Engineer: A leucine at the end of a strand sits amid this site on 2-deoxy-D-gluconate 3-dehydrogenase, beside a hydrophobic helix face.

The target sequence is MSLRGKGKIINLGSILALASNAVTAAYSASKGGVLQLTRSLACAWAADGITVNVIQPGWIDTALSRQARVDIPGHAERVVATTPLGRWGEPEDLIGATLFLASTASDFVTGASLVVDGGVTAHI

The starting minibinder is SLRERADEAVERQFEAARRARAEGEGEFTSTFRISYLDEDGRPNVVILNPIFDFEADSYSDASLRAFLTLAVALAVRIYENVGRNPTLEASP

In silico complex, binder last:
């Protein structure tokens, strides 16, 4: 066993790195920063056998996010209406992308942004 | 159990993030490290990073906990699906 193993770094971002709205300017700037950090570290660590990628989740239904839906009138309905797949995402919707980026199937994938959002950011 | 350990990890990381924010730290990273041996016995590591920028401070306690809950759920699924002898470690 003479060679180093592989490293897979998976950052967790947000579709607000790629699109924004009038009330999330600082959050969107922060998540844009995660995207550029992902790219920079991918370049810096490729020679060490380390890939660096980011998953960009859309609107994900968690037990804790349900209170935010109650507090923001119409939010739950707007998410459904603006998501081409017609529903909130669930944590389970991110598992495939996560396992892909963790596996040897993604050995040539680095510096990538993988959107899992049911089509929100592909839709105008 | 694995579920109980995952719940404890969420709470530990949430408290660490709240402390960092209260102490005026501008950025906090919660790191979930999964180490294992591949089919050739070589060590591999997968790192799942939710990254927070508290200078932007758009996080309620609820949304912070939600992101960490999601991150732990994903880290557990990596742990369950990688090669031999996996370990899962979380650090602030």
């Amino acid at each position: 066993m003479s060679l180093r193993g592989k490293g897979k770094i998976i950052n967790l971002g947000s579709i607000l790195a790629l699109a924004s709205n009038a009330v999330t300017a600082a959050y969107s700037a922060s998540k844009g920063g995660v995207l550029q950090l992902t790219r920079s570290l991918a370049c810096a660590w490729a020679a060490d056998g380390i890939t660096v990628n980011v998953i960009q989740p859309g609107w994900i239904d968690t037990a804790l996010s349900r209170q935010a839906r109650v507090d923001i009138p119409g939010h739950a309905e707007r998410v459904v209406a603006t998501t081409p797949l017609g529903r909130w995402g669930e944590p389970e919707d991110l598992i495939g992308a996560t396992l892909f980026l963790a596996s040897t199937a993604s050995d040539f994938v680095t510096g990538a942004s993988l959107v899992v959002d049911g089509g929100v950011t592909a839709h105008i | 159990s694995l579920r109980e350990r995952a719940d404890e990890a969420v709470e530990r990381q949430f408290e660490a993030a709240r402390r960092a924010r209260a102490e005026g730290e501008g950025e906090f990273t919660s790191t979930f490290r999964i180490s294992y041996l591949d089919e050739d016995g070589r060590p591999n590591v997968v790192i799942l990073n939710p990254i927070f920028d508290f200078e932007a401070d758009s996080y309620s306690d609820a949304s912070l906990r939600a992101f960490l809950t999601l991150a732990v759920a994903l880290a557990v699924r990596i742990y369950e699906n990688v090669g031999r002898n996996p370990t899962l470690e979380a650090s602030p």

Analyst: That leucine is target L12. The binder's second strand pairs with target K6 through L12, while its second helix covers target L94, I95 and T98. All structures here are models, so every binding effect is a prediction, not a measurement.

Engineer: Binder V46, in that strand, rests on target K8 and A102. Does V46Q strengthen binding?

Analyst: No, predicted binding weakens greatly. The pose shifts, Q46 hydrogen-bonds through its backbone to target K8 and I10, and binder V45 loses its bond to target K6. A longer, polar side chain probably suits this spot poorly.

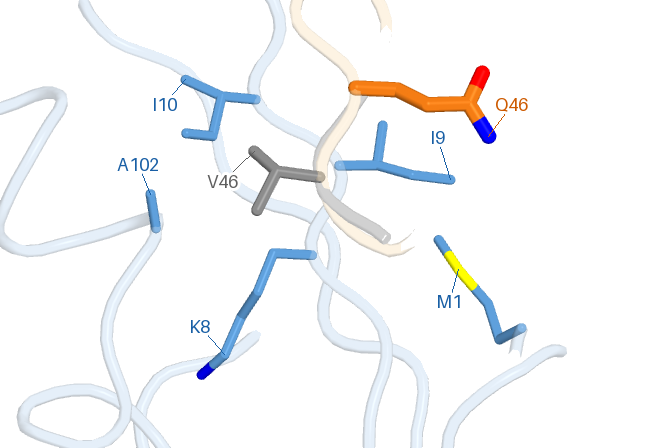
V46Q near target K8, I10 and A102, with the old side chain gray, the new orange and the target blue. In every panel, a dashed line is a polar contact in that particular model; a bond that most other predictions lack is treated as absent in the text.

Engineer: Binder loop residue A56 touches target S30. Should I expect better or worse binding if I order A56T?

Analyst: Neither; the prediction is about the same. T56 only grazes target A26, A29 and S30, and binder A66 leaves target L64. The loop seems to tolerate threonine without benefiting.

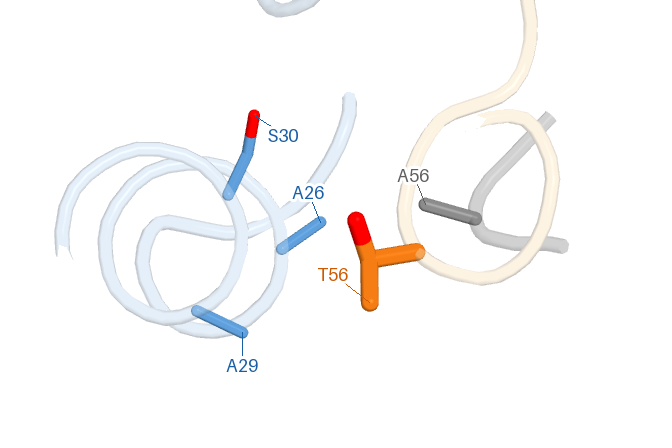
A56T near target A26, A29 and S30, with the old binder overlaid on the new pose.

Engineer: Binder D40, in a loop, has no lasting contact, while helix residue L74 meets target L12, L94, I95 and T98. What does D40Q+L74I do?

Analyst: Nothing notable; modelled binding holds steady. Q40 stays out of contact, and I74 keeps all but I95, plausibly because it is similarly hydrophobic. The starting design remains the parent sequence.

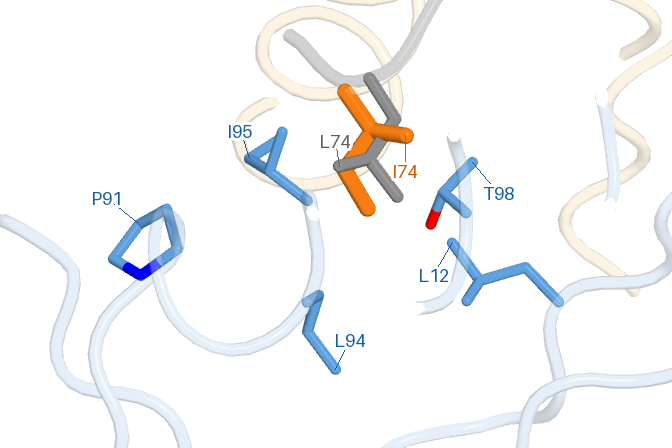
L74I among target L12, L94, I95 and T98.

Engineer: Binder I78, further along the helix, lies against target T98. Is I78E affinity-enhancing, affinity-reducing or neutral?

Analyst: Strongly affinity-reducing, by prediction. No reliable pose emerges, probably because a carboxylate is costly to bury against this largely nonpolar face.

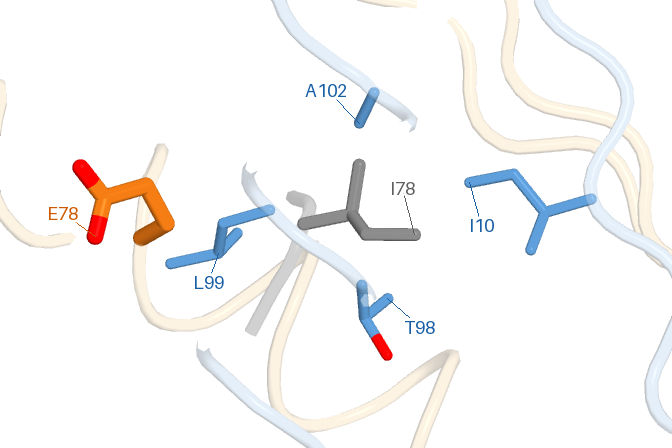
I78E near target T98, L99 and A102, overlaid on the earlier pose.

Engineer: In the same helix, A66 touches target L64, and L70 touches target L12, P91 and L94. Is binding lost with A66L+L70V?

Analyst: Yes, computed binding declines sharply, leaving the placement uncertain. Leucine may crowd position 66, or valine may fall short at 70; the pair cannot tell us which.

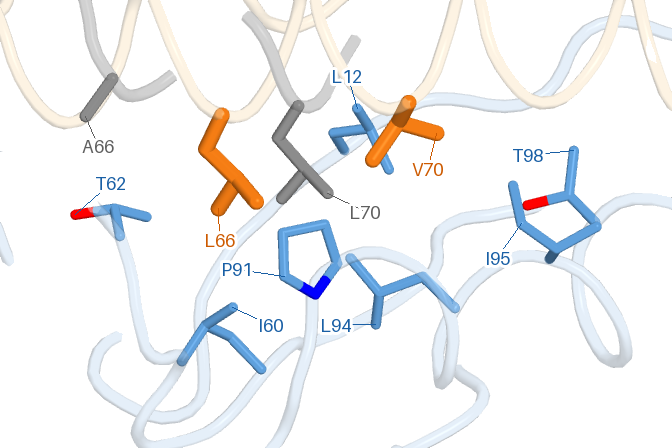
A66L+L70V near target L12, T62, P91 and L94.

Engineer: Binder N44, early in the pairing strand, hydrogen-bonds to the backbone of target K6. Does N44R bring stronger binding?

Analyst: Yes, stronger binding is predicted. R44 bonds to the backbone of target R4 and G5 and lies along K6. Its reach and hydrogen-bond donors likely suit the loop's carbonyls. This variant becomes the parent sequence.

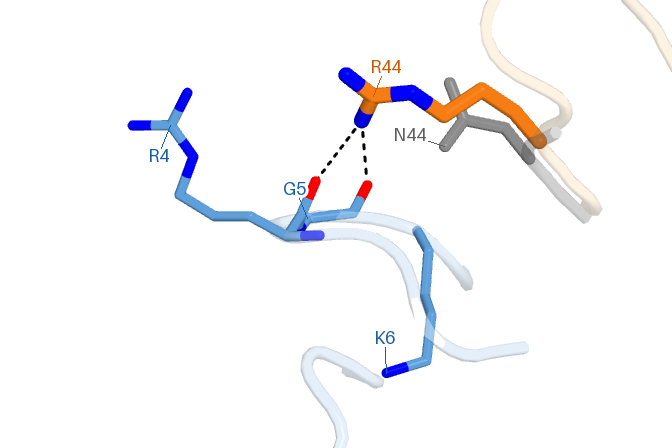
N44R beside target R4, G5 and K6.

Engineer: Binder A66 starts out against target L64, and L74 now contacts target L12 and L94. Would A66G+L74K bind better or worse?

Analyst: Far worse, in the model. The binder shifts, G66 has no steady partner, and K74 meets target W45 and forms a salt bridge with target D48, while strand contacts are lost. Lysine may be escaping the hydrophobic patch, though glycine could also loosen the helix.

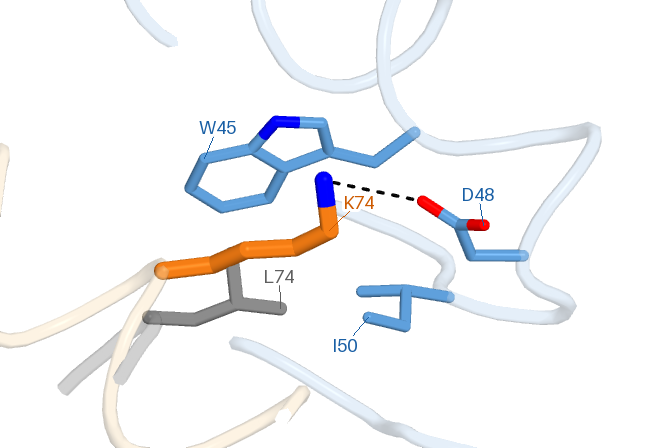
L74K near target W45 and D48, with the old binder overlaid on the new pose.

Engineer: Binder strand residue L48 sits on target I10, and L74 on target L12 and L94. What does L48M+L74P do?

Analyst: It greatly weakens predicted binding. M48 still meets target I10, and P74 touches target L94, I95 and T98. Proline may disturb the helix, but its effect isn't separable from methionine's.

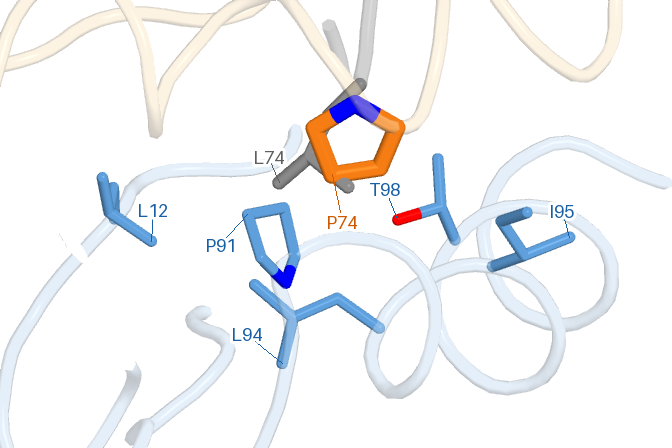
L74P near target L94, I95 and T98.

Engineer: Binder R44 holds the target loop from R4 to K6. How would you classify R44E?

Analyst: Affinity-reducing, as modelled. E44 only brushes target G5 and K6. Glutamate cannot donate hydrogen bonds to carbonyls, which may outweigh any attraction to this basic loop.

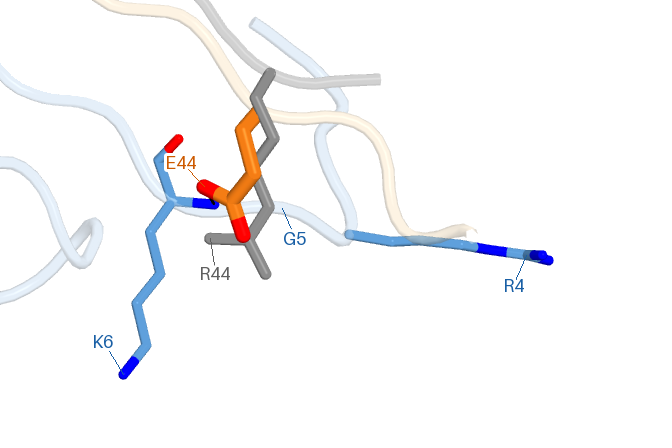
R44E beside target R4, G5 and K6.

Engineer: Binder Q13, in the first helix, has no regular target contact, unlike R44 on that loop. Is binding lost with Q13N+R44D?

Analyst: Yes, a steep decline is predicted, with no dependable pose. That fits the glutamate result, although N13 may contribute.

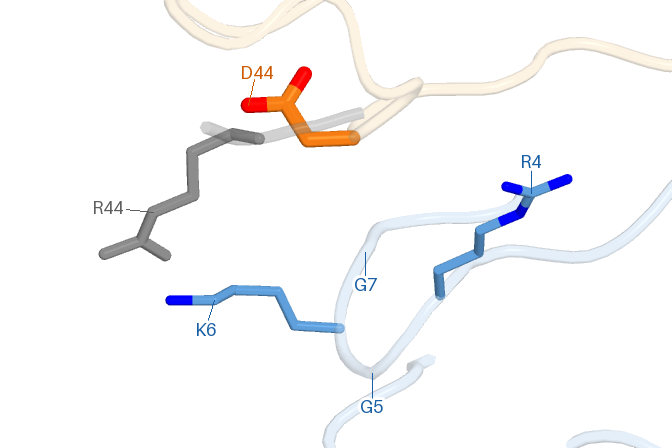
R44D near target R4, G5, K6 and G7.

Engineer: Binder N49 pairs its backbone with target I10 and L12, and also hydrogen-bonds to target N11. Does N49I strengthen binding?

Analyst: No, computed binding weakens severely, and no convincing complex forms. Isoleucine's side chain cannot hydrogen-bond, so it probably leaves target N11 without a polar partner.

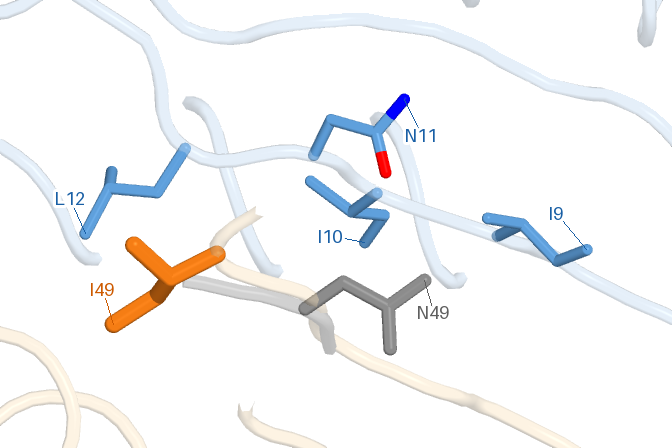
N49I near target I10, N11 and L12.

Engineer: On the binder's second helix, R65 leans on target L64 and R77 on target I95. If I order R65I+R77Q, is it better or worse?

Analyst: Much worse, by prediction, with the pose unresolved. Both substitutions shorten a side chain and remove a charge, but the earlier contacts don't reveal which matters.

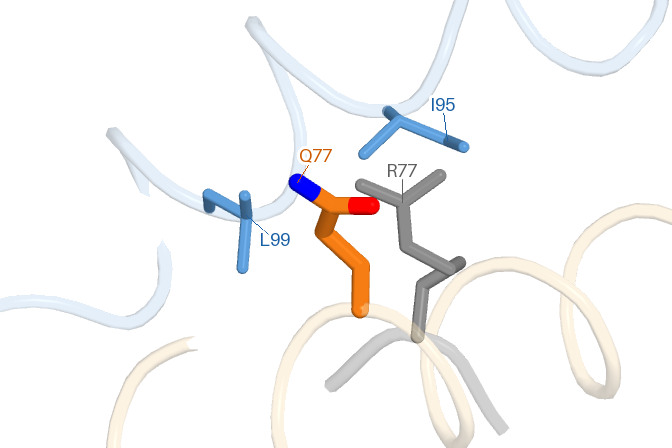
R77Q near target I95 and L99.

Engineer: Back to binder L48, against target I10. What does L48Y do?

Analyst: It weakens modelled binding drastically, and the binder finds no trustworthy position. A bulky ring with a hydroxyl probably fits badly in this nonpolar space.

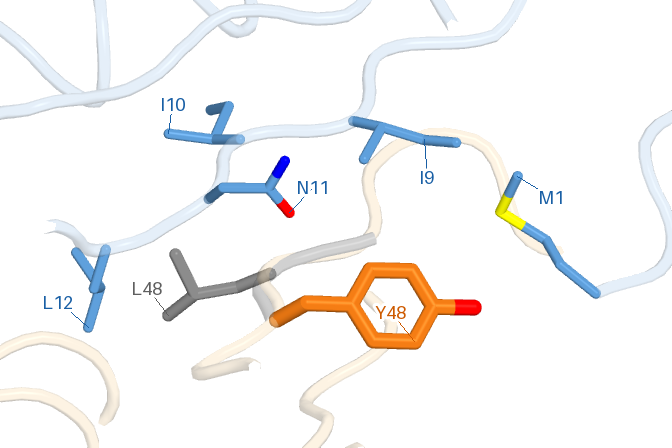
L48Y near target I10, N11 and L12.

Engineer: Binder strand residue D53 skims target S30, and L74 covers target L12 and L94. Where does D53S+L74K fall?

Analyst: It is predicted to be strongly affinity-reducing. S53 still skims S30, but the pose moves, K74 keeps only L94, and binder L70 loses that target residue. Both K74 variants shift, which suggests charge is unwelcome there, though neither isolates it.

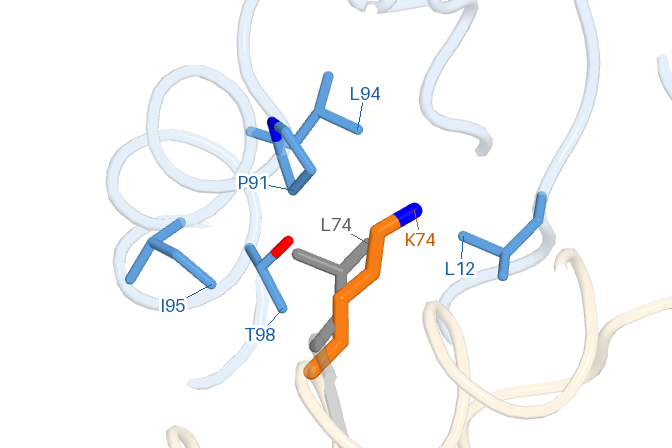
L74K near target L12, L94 and I95.

Engineer: Binder P43 begins the pairing strand without a consistent target contact. Is binding lost with P43V?

Analyst: Yes, predicted binding falls heavily, with no credible pose. The contacts don't explain it; proline may help shape the strand's entrance.

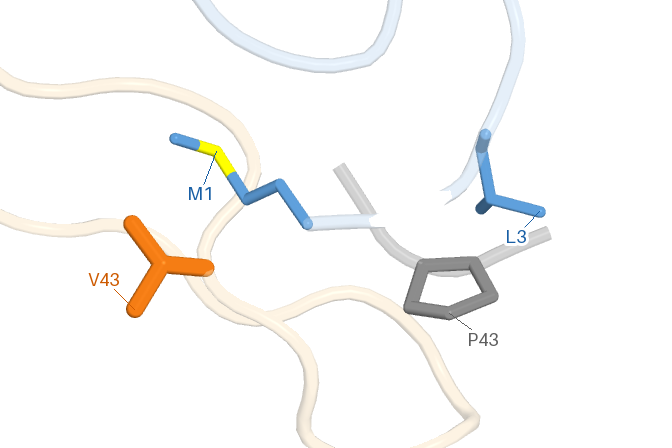
P43V near target M1 and L3, overlaid on the earlier pose.

Engineer: Binder V46 again, between target K8 and A102. Does V46W bring stronger binding?

Analyst: No, far weaker binding is expected, and the model cannot settle on a complex. Taken with glutamine, tryptophan suggests there is room only for a compact side chain.

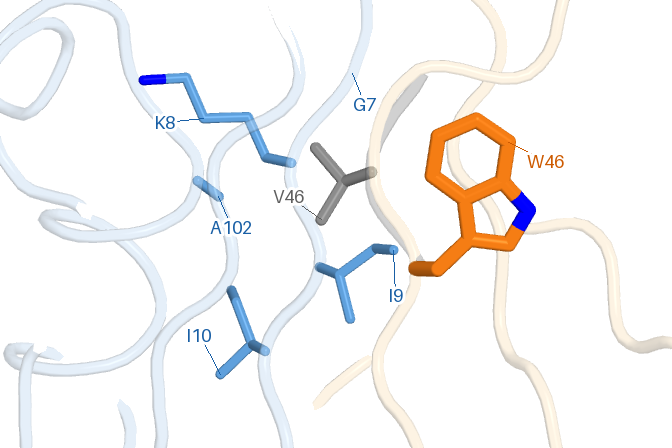
V46W near target K8, I10 and A102.

Engineer: Binder strand residue P50 hardly touches target L12, and helix residue S63 has no stable contact. Would P50I+S63E bind better or worse?

Analyst: Better; predicted binding improves. I50 still only grazes L12, while E63 reaches target L64, although binder I51 and F67 lose contact with target N11 and L12, respectively. Either the added packing or a more regular strand could be responsible. Both substitutions join R44 in the parent sequence.

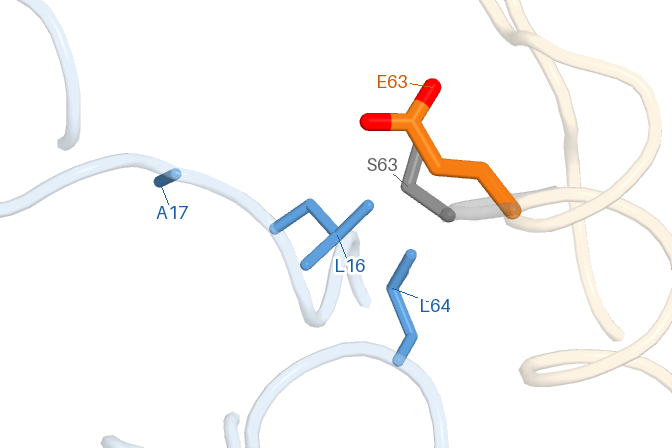
S63E near target L16, A17 and L64.

Engineer: In the binder's second helix, A73 has no persistent partner and R77 rests on target I95. What does A73H+R77E do?

Analyst: It strengthens computed binding. H73 lightly touches target P91, E92 and I95, and E77 keeps the I95 contact, so that packing evidently doesn't require arginine. Neither substitution can be credited alone, and both enter the parent sequence.

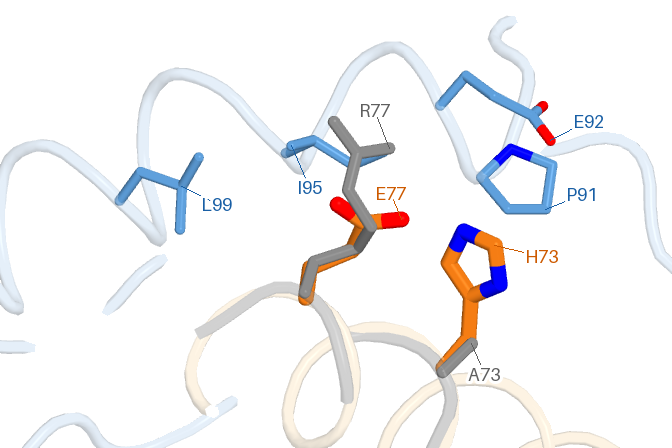
A73H+R77E near target P91, E92 and I95.

Engineer: Binder L48 now touches both target I10 and L12. How do you classify L48F?

Analyst: Affinity-reducing, in the prediction. F48 keeps both and adds target T98, but binder I51 loses its backbone hydrogen bond to target K31. As with tyrosine, the ring may be too bulky, perhaps nudging the strand.

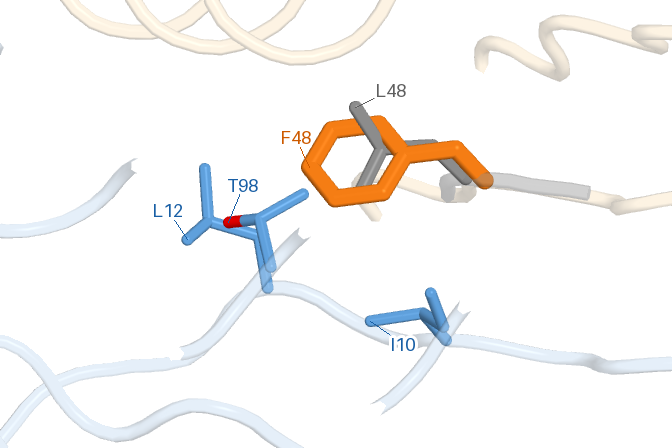
L48F against target I10, L12 and T98.

Engineer: Which design comes out best overall?

Analyst: The one carrying N44R+P50I+S63E+A73H+R77E, which has a confidently modelled interface and is predicted to bind far better than the start.

Its sequence is SLRERADEAVERQFEAARRARAEGEGEFTSTFRISYLDEDGRPRVVILNIIFDFEADSYSDAELRAFLTLAVHLAVEIYENVGRNPTLEASP

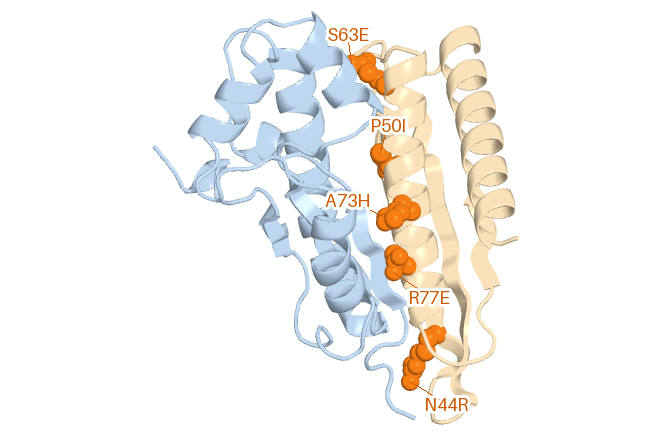
The final complex, with the target pale blue, the binder pale orange and substituted side chains as orange spheres.

Engineer: What does this target want from a binder?

Analyst: The predictions favor a strand whose positions 45, 47 and 49 pair with the backbone of target K6 through L12. Along it, they favor arginine at 44 for the target's loop carbonyls, compact valine at 46, leucine at 48 against target I10 and L12, and asparagine at 49 for target N11, with P43 retained.

On the binder's helix, they favor aliphatic side chains at 70, 74 and 78, covering the target face from P91 to A102. The edges accommodate polar residues, with I50 and E63 helping as one pair and H73 and E77 as another.

The models argue against acids at binder positions 44 and 78, longer side chains at 46, aromatic rings at 48 and isoleucine at 49. Lysine or proline at 74 also looks risky, though each appears only alongside another substitution.